# Substitutions in a minibinder against an ESAT-6-like protein

The target is an ESAT-6-like protein from Actinomycetes.

Target sequence: MAGETSAQTSAMAEASRHVDNAGQALATIRGNIQQSIAATSSGYTSAAATLFRNTMTEWDGDFQKIIGGLERIREALTHTAKQYEATMEQERQSANQIASLLNGGGGI

Starting binder sequence: MEEEEEALKKRRRKKENEEDIKEVKELTADYDKKFRIFESVAPGSDFSGPFKKLYEEGEKASEIMEAAVASAKEAFKKA

Modelled complex:
Amino acid sequence: MAGETSAQTSAMAEASRHVDNAGQALATIRGNIQQSIAATSSGYTSAAATLFRNTMTEWDGDFQKIIGGLERIREALTHTAKQYEATMEQERQSANQIASLLNGGGGI
Amino acid sequence: MEEEEEALKKRRRKKENEEDIKEVKELTADYDKKFRIFESVAPGSDFSGPFKKLYEEGEKASEIMEAAVASAKEAFKKA
Repeated sequence: MAGETSAQTSAMAEASRHVDNAGQALATIRGNIQQSIAATSSGYTSAAATLFRNTMTEWDGDFQKIIGGLERIREALTHTAKQYEATMEQERQSANQIASLLNGGGGI
Repeated sequence: MEEEEEALKKRRRKKENEEDIKEVKELTADYDKKFRIFESVAPGSDFSGPFKKLYEEGEKASEIMEAAVASAKEAFKKA
């Protein structure tokens, strides 16, 4: 349990960091995309350009929802890692207490 | 009682995590679908300049979203 929980805590923390980095990169990319949409707006006035901009507005909404969902996932990964850390500390304290009782405080 | 309450909290959190991953995965699929529609209606040789940048950024975003979801899913599977 302790070894498996420790490995799981590290995997959760690493995944949380990965998701956090992804969210930051996506926010930057979203900004770049918004600038590119604005650039096309100044150069394109046809009916095809209108359809394009409408499609990009819906697409940007999905982008925002994805960033929000990744943030919730990041928080959940972090929370799960903290819960495993608390569990490992509790088990460590319990094991030390048992070892003390068995050995009269003489080593483990 | 407290043990049962703690078990219910863990089950609820696990279900919420699965629902969040499913939601992001579905949103990513919808993102990709809309991006493919844009790709199919955009002019061919006119993909230079702003349209080309949109494609490049859009593909980068898709890869990042998929990698993040896969990472999270794998981590939660081991929980």

Every structure and binding effect described here is computed rather than measured.

## Around target Met12 and Ile73

The first candidate, Leu27Phe + Ala75Phe in the binder, is disfavored by the calculation. Phe27 meets the same target residues as the leucine, Lys65 and Ile66, while Phe75 reaches beyond target Met12 to Ala15, Leu77 and Thr80. Binder Val24 and Pro50 lose target Ile73 and Ala39, respectively, so the rings may disturb the fit elsewhere.

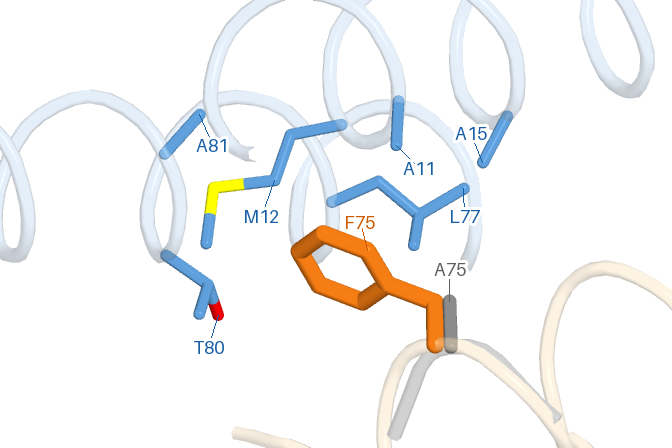
Ala75Phe, with the old side chain gray, the new one orange, and target residues including Met12, Ala15, Leu77 and Thr80 blue. In every panel, a dashed line is a polar contact in that particular model; some don't hold up in repeat predictions, and the text doesn't count them.

Asn17His + Ala72Leu is predicted to diminish binding relative to the starting design. Both substitutions firm up marginal contacts, His17 against target Ala76 and Thr80, and Leu72 against target Val19 and Ile73. Binder Phe76, however, leaves target Ala76, possibly through crowding.

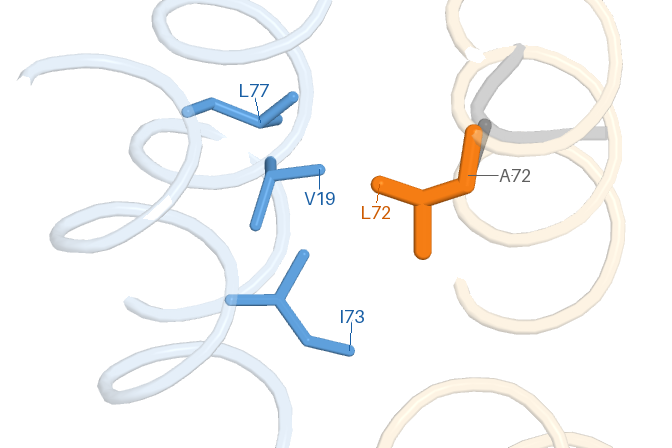
Ala72Leu beside target Val19, Ile73 and Leu77.

## The aromatic center and its flanks

Tyr31Phe + Glu57Asp is favored by the calculation and becomes the best design so far. Without the hydroxyl, binder residue 31 keeps target Trp59 and Phe63, adds Ile66 and forms a backbone hydrogen bond with Trp59. The shorter Asp57 retains target Ile29 and Ile33 but releases Asn32. A nonpolar ring plausibly suits the hydrophobic patch around target Phe63, although either substitution could be responsible.

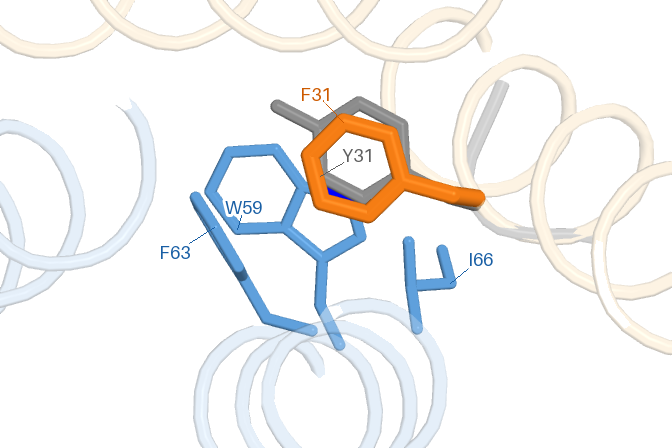
Tyr31Phe with target Trp59, Phe63 and Ile66.

Adding Lys10Arg + Ile37Trp leaves predicted binding about the same, and the candidate is set aside. Binder position 10 has no lasting target contact with either side chain. Trp37 reaches target Leu51 and Thr55, which the isoleucine does not, but the extra contact brings no evident benefit.

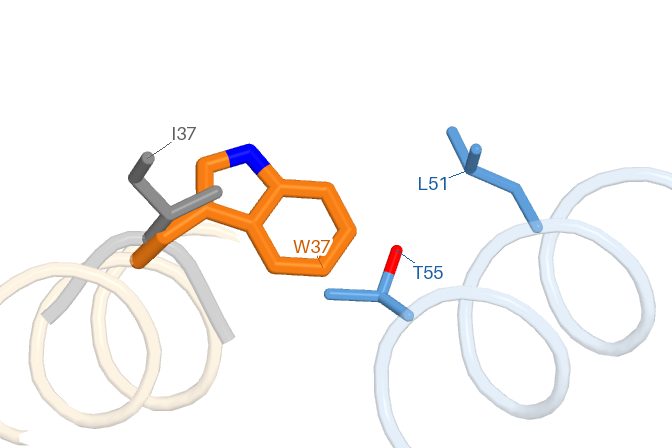
Ile37Trp near target Leu51 and Thr55.

The calculation strongly disfavors Met65Phe + Ser71Thr. Phe65 has the methionine's target partners, Leu26, Phe63 and Ile66, but a rigid ring may fit among them less easily than a flexible chain. Thr71 gives up the serine's hydrogen bond to target His18 and rests against Ala15 instead. Binder Phe31 also loses its backbone hydrogen bond, leaving several possible causes.

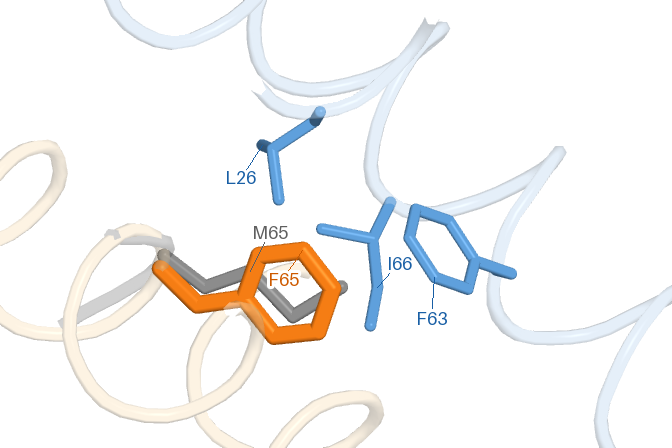
Met65Phe among target Leu26, Phe63 and Ile66.

Phe31Leu + Ala79Val is roughly neutral in the calculation and is not retained. Leu31 covers the phenylalanine's target partners and adds Asp62, though without the backbone hydrogen bond, while binder residue 79 shifts from target Tyr84 to Met12. Hydrophobic character may therefore matter more at position 31 than aromaticity.

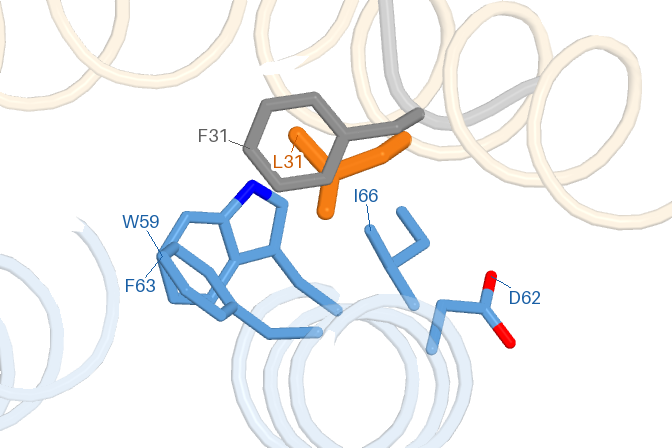
Phe31Leu with target Trp59, Asp62, Phe63 and Ile66.

## The target helix bearing Ile29, and the edge at Arg72

Phe35Trp + Pro43Leu + Asp57Met + Ala68Leu is predicted to diminish binding sharply. Beforehand, binder Phe35 touches target Trp59, Pro43 target Tyr44, Asp57 target Ile29 and Ile33, and Ala68 target Leu70. Afterwards the binder cannot be placed reliably, so no new contacts can be interpreted, and excess bulk is only a conjecture.

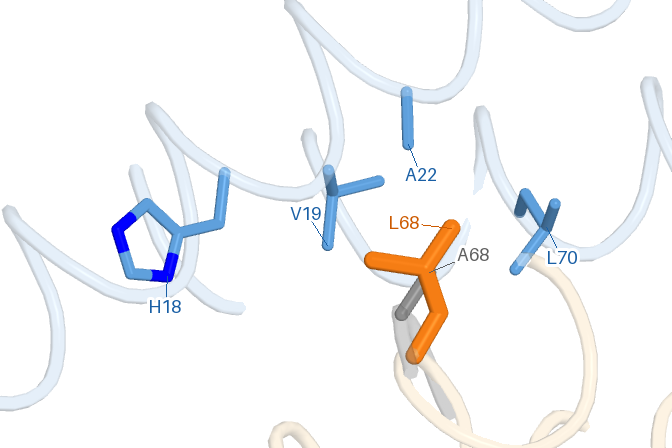
Ala68Leu with target His18, Val19, Ala22 and Leu70.

Asp20Leu + Val24Ser + Lys60Phe + Ala61Ile is heavily disfavored by the calculation. Leu20 exchanges a salt bridge to target Arg72 for nonpolar contact with Arg72 and Ile73. Ser24 largely abandons the valine's target partners Gly69, Leu70 and Ile73, and Phe60 only grazes target Ile29, against which the lysine lies. Whereas Ala61 meets only target Phe63, Ile61 also reaches Leu26, Ile29 and Trp59. Binder Phe31 loses its backbone hydrogen bond, suggesting a crowded center.

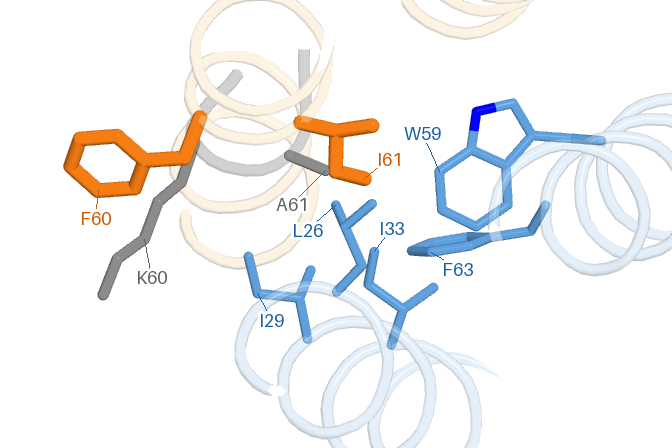
Ala61Ile + Lys60Phe facing target Leu26, Ile29, Trp59 and Phe63.

For Asp20Ile + Ala61Met, the prediction is greatly diminished binding. Ile20 likewise trades the salt bridge for contact with target Arg72 and Ile73, and Met61 reaches the same target residues as Ile61. Binder Phe31 again loses its hydrogen bond, and binder Met65 parts from target Phe63. Either the missing salt bridge or bulk at position 61 could account for both this result and the previous one.

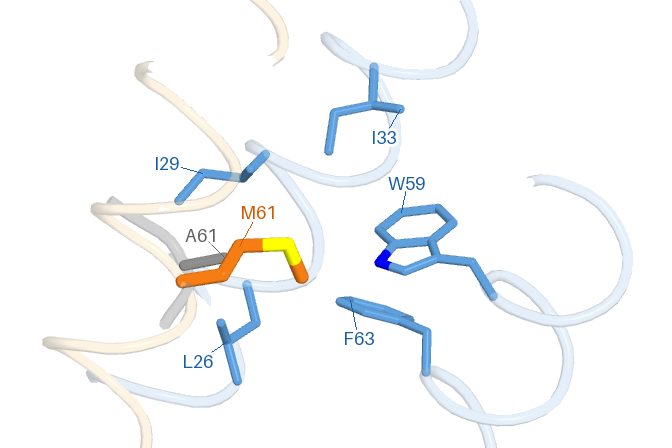
Ala61Met facing target Leu26, Ile29, Trp59 and Phe63.

Lys10Arg + Asp20Leu + Ile37Trp + Leu54Ile is predicted to boost binding, and all four substitutions enter the best design so far. Arg10 makes no lasting contact, Leu20 lies against target Arg72 and Ile73, and Trp37 against target Leu51 and Thr55. Ile54 keeps target Ser36 but exchanges Ile33, Phe52 and Met56 for Ile37. Since Lys10Arg + Ile37Trp alone is neutral, the gain probably involves Leu20, Ile54 or both. The salt bridge at position 20 is dispensable here, making bulk at binder position 61 the likelier cause of the two preceding losses.

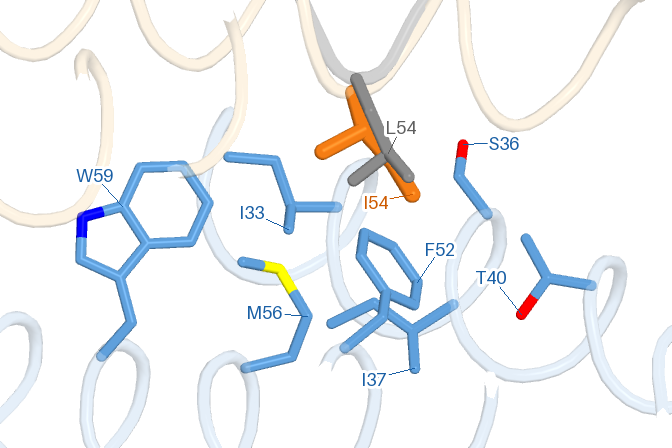
Leu54Ile amid target Ile33, Ser36, Ile37, Phe52 and Met56.

## Around target Trp59 and Asp62

Against this design, Phe31Tyr + Phe38Leu + Ala61Leu + Ala79Glu is disfavored by the calculation. Tyr31 keeps the ring's contacts but lacks the backbone hydrogen bond to target Trp59. Leu38 still meets target Phe52 and Met56, Leu61 adds target Leu26, and Glu79 settles more closely on target Met12 and Thr80. The restored hydroxyl and enlarged residue 61 both fit earlier patterns, though neither is isolated.

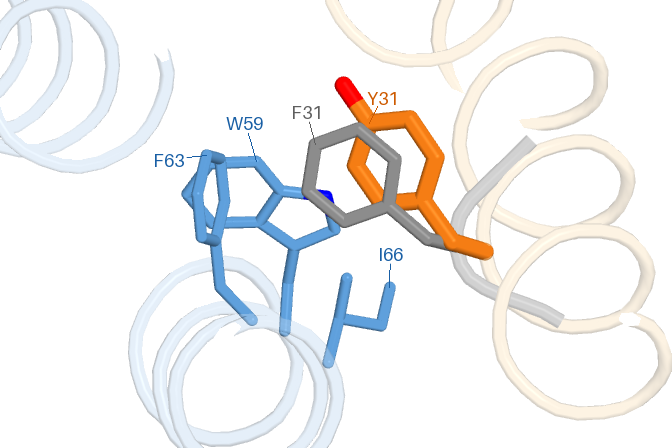
Phe31Tyr with target Trp59, Phe63 and Ile66.

With Leu20Ile + Phe31His, binding is predicted to diminish. Ile20 preserves the contacts with target Arg72 and Ile73. His31 hydrogen-bonds to target Trp59 but no longer nestles against Trp59, Phe63 and Ile66. The likelier cause is thus the polar ring, whose hydrogen bond seems a poor replacement for hydrophobic burial.

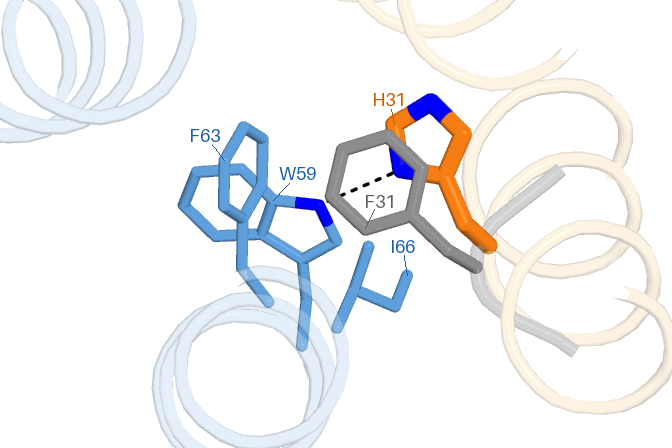
Phe31His with target Trp59, Phe63 and Ile66.

The calculation favors Asp32Asn + Phe35Leu, which becomes the best design so far. Binder residue 32 has no steady partner before or after, and Leu35 touches target Trp59 as the phenylalanine does. Nearby, binder Phe31 and Lys34 gain contact with target Asp62, Lys34 also reaches target Glu58, and binder Asp30 no longer sits close to the like-charged Asp62. A smaller side chain and one less negative charge may help the helix settle on this acidic stretch, despite lost contacts with target Met56 and His79.

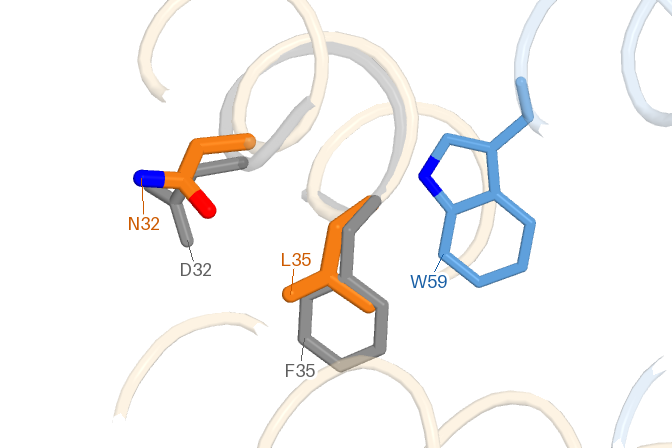
Phe35Leu + Asp32Asn with target Trp59.

Glu6Leu + Asp30Lys makes little difference to predicted binding and is not kept. Binder position 6 remains without a stable contact. Lys30 forms a salt bridge with target Asp62, which the aspartate only brushes, but binder Phe31 and Lys34 lose their packing against that residue, perhaps cancelling the gain.

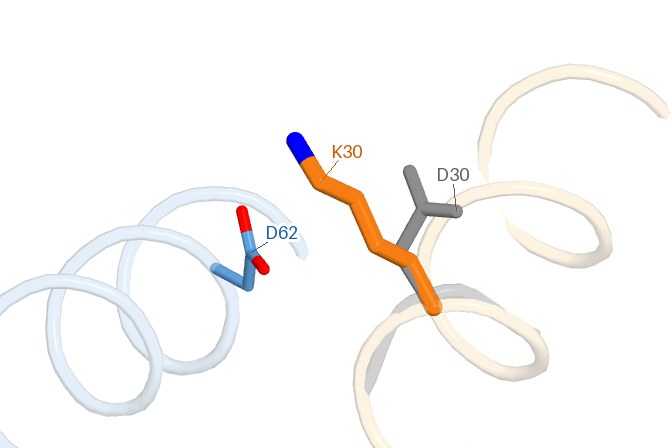
Asp30Lys beside target Asp62.

## The interface margins and target Tyr44

Glu23Trp + Leu27Ala + Phe51Tyr + Val69Ala is neither favored nor disfavored by the calculation, so the best design so far stands. Trp23 replaces a salt bridge to target Arg72 with contacts to Lys65 and Gly69, possibly compensating for Ala27, which releases target Lys65 and keeps Ile66. Tyr51 retains target Thr40 and Phe52 but loses Tyr44, and Ala69 forfeits only a faint contact with target Leu70.

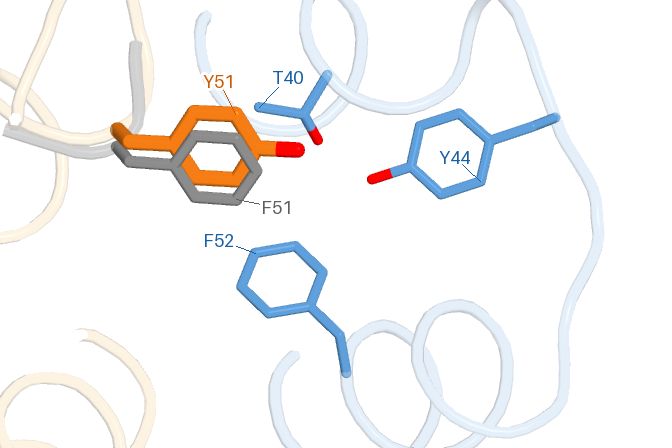
Phe51Tyr with target Thr40, Tyr44 and Phe52.

Arg13Val + Phe51Tyr + Asp57Pro + Lys78Gly leaves computed binding essentially unchanged and is not adopted. Val13 leaves target Gln83 and skims Thr80, Tyr51 again loses target Tyr44, Pro57 keeps only target Ile33, and Gly78 comes just within reach of target Gln8. New contacts from binder Trp37, Phe38 and Val41 around target Phe52 and Met56 may offset the losses.

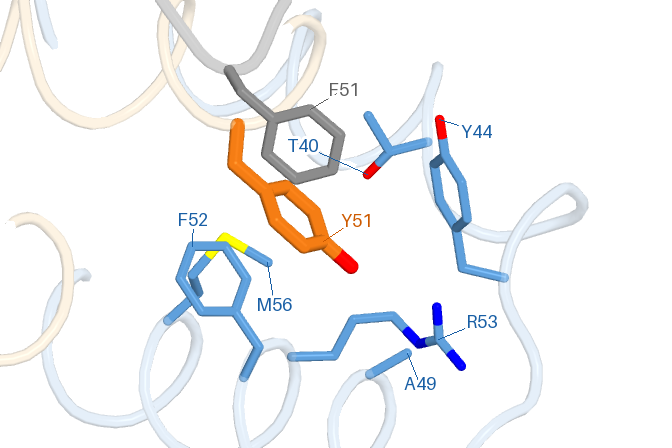
Phe51Tyr among target residues including Thr40, Tyr44, Phe52 and Met56.

## The interface as a whole

The best design overall carries Lys10Arg + Asp20Leu + Tyr31Phe + Asp32Asn + Phe35Leu + Ile37Trp + Leu54Ile + Glu57Asp. The calculation strongly favors it over the start and models its interface with confidence.

Final binder sequence: MEEEEEALKRRRRKKENEELIKEVKELTADFNKKLRWFESVAPGSDFSGPFKKIYEDGEKASEIMEAAVASAKEAFKKA

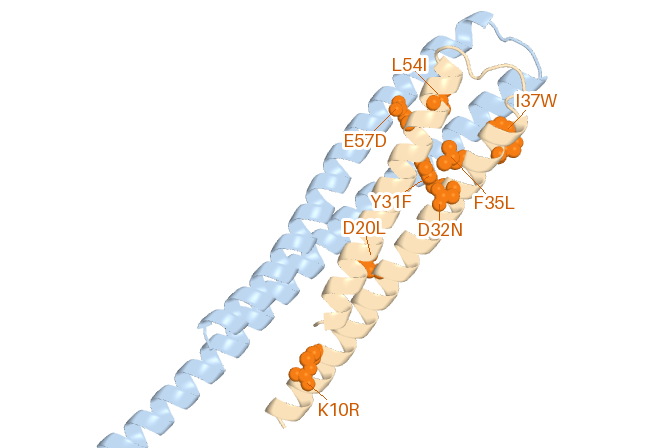
The final complex, with the target pale blue, the binder pale orange, and side chains that differ from the start as orange spheres.

The predictions favor a hydrophobic center, with phenylalanine at binder position 31 against target Trp59, Phe63 and Ile66; leucine appears tolerated there. Around it lie binder Leu35, a small Ala61 and a flexible Met65. Nonpolar binder residues extend this face in both directions: Leu20, Ile21 and Val24 over target Ile73, Phe38 and Phe51 over target Phe52, and Ile54 over target Ser36 and Ile37. At the edges, binder Lys34 pairs with target Asp62 and binder Ser71 with target His18, whereas the salt bridges to target Arg72 seem replaceable.

Because every candidate combines substitutions, preferences at single positions remain inferences. Within that limit, the predictions favor avoiding polar rings at binder position 31, larger side chains at 61, and the pairing of Phe65 with Thr71. They give little support to enlarging the binder's alanines at 68, 72 and 75, and appear to reward side chains that fit the available space more than those that simply touch more of the target.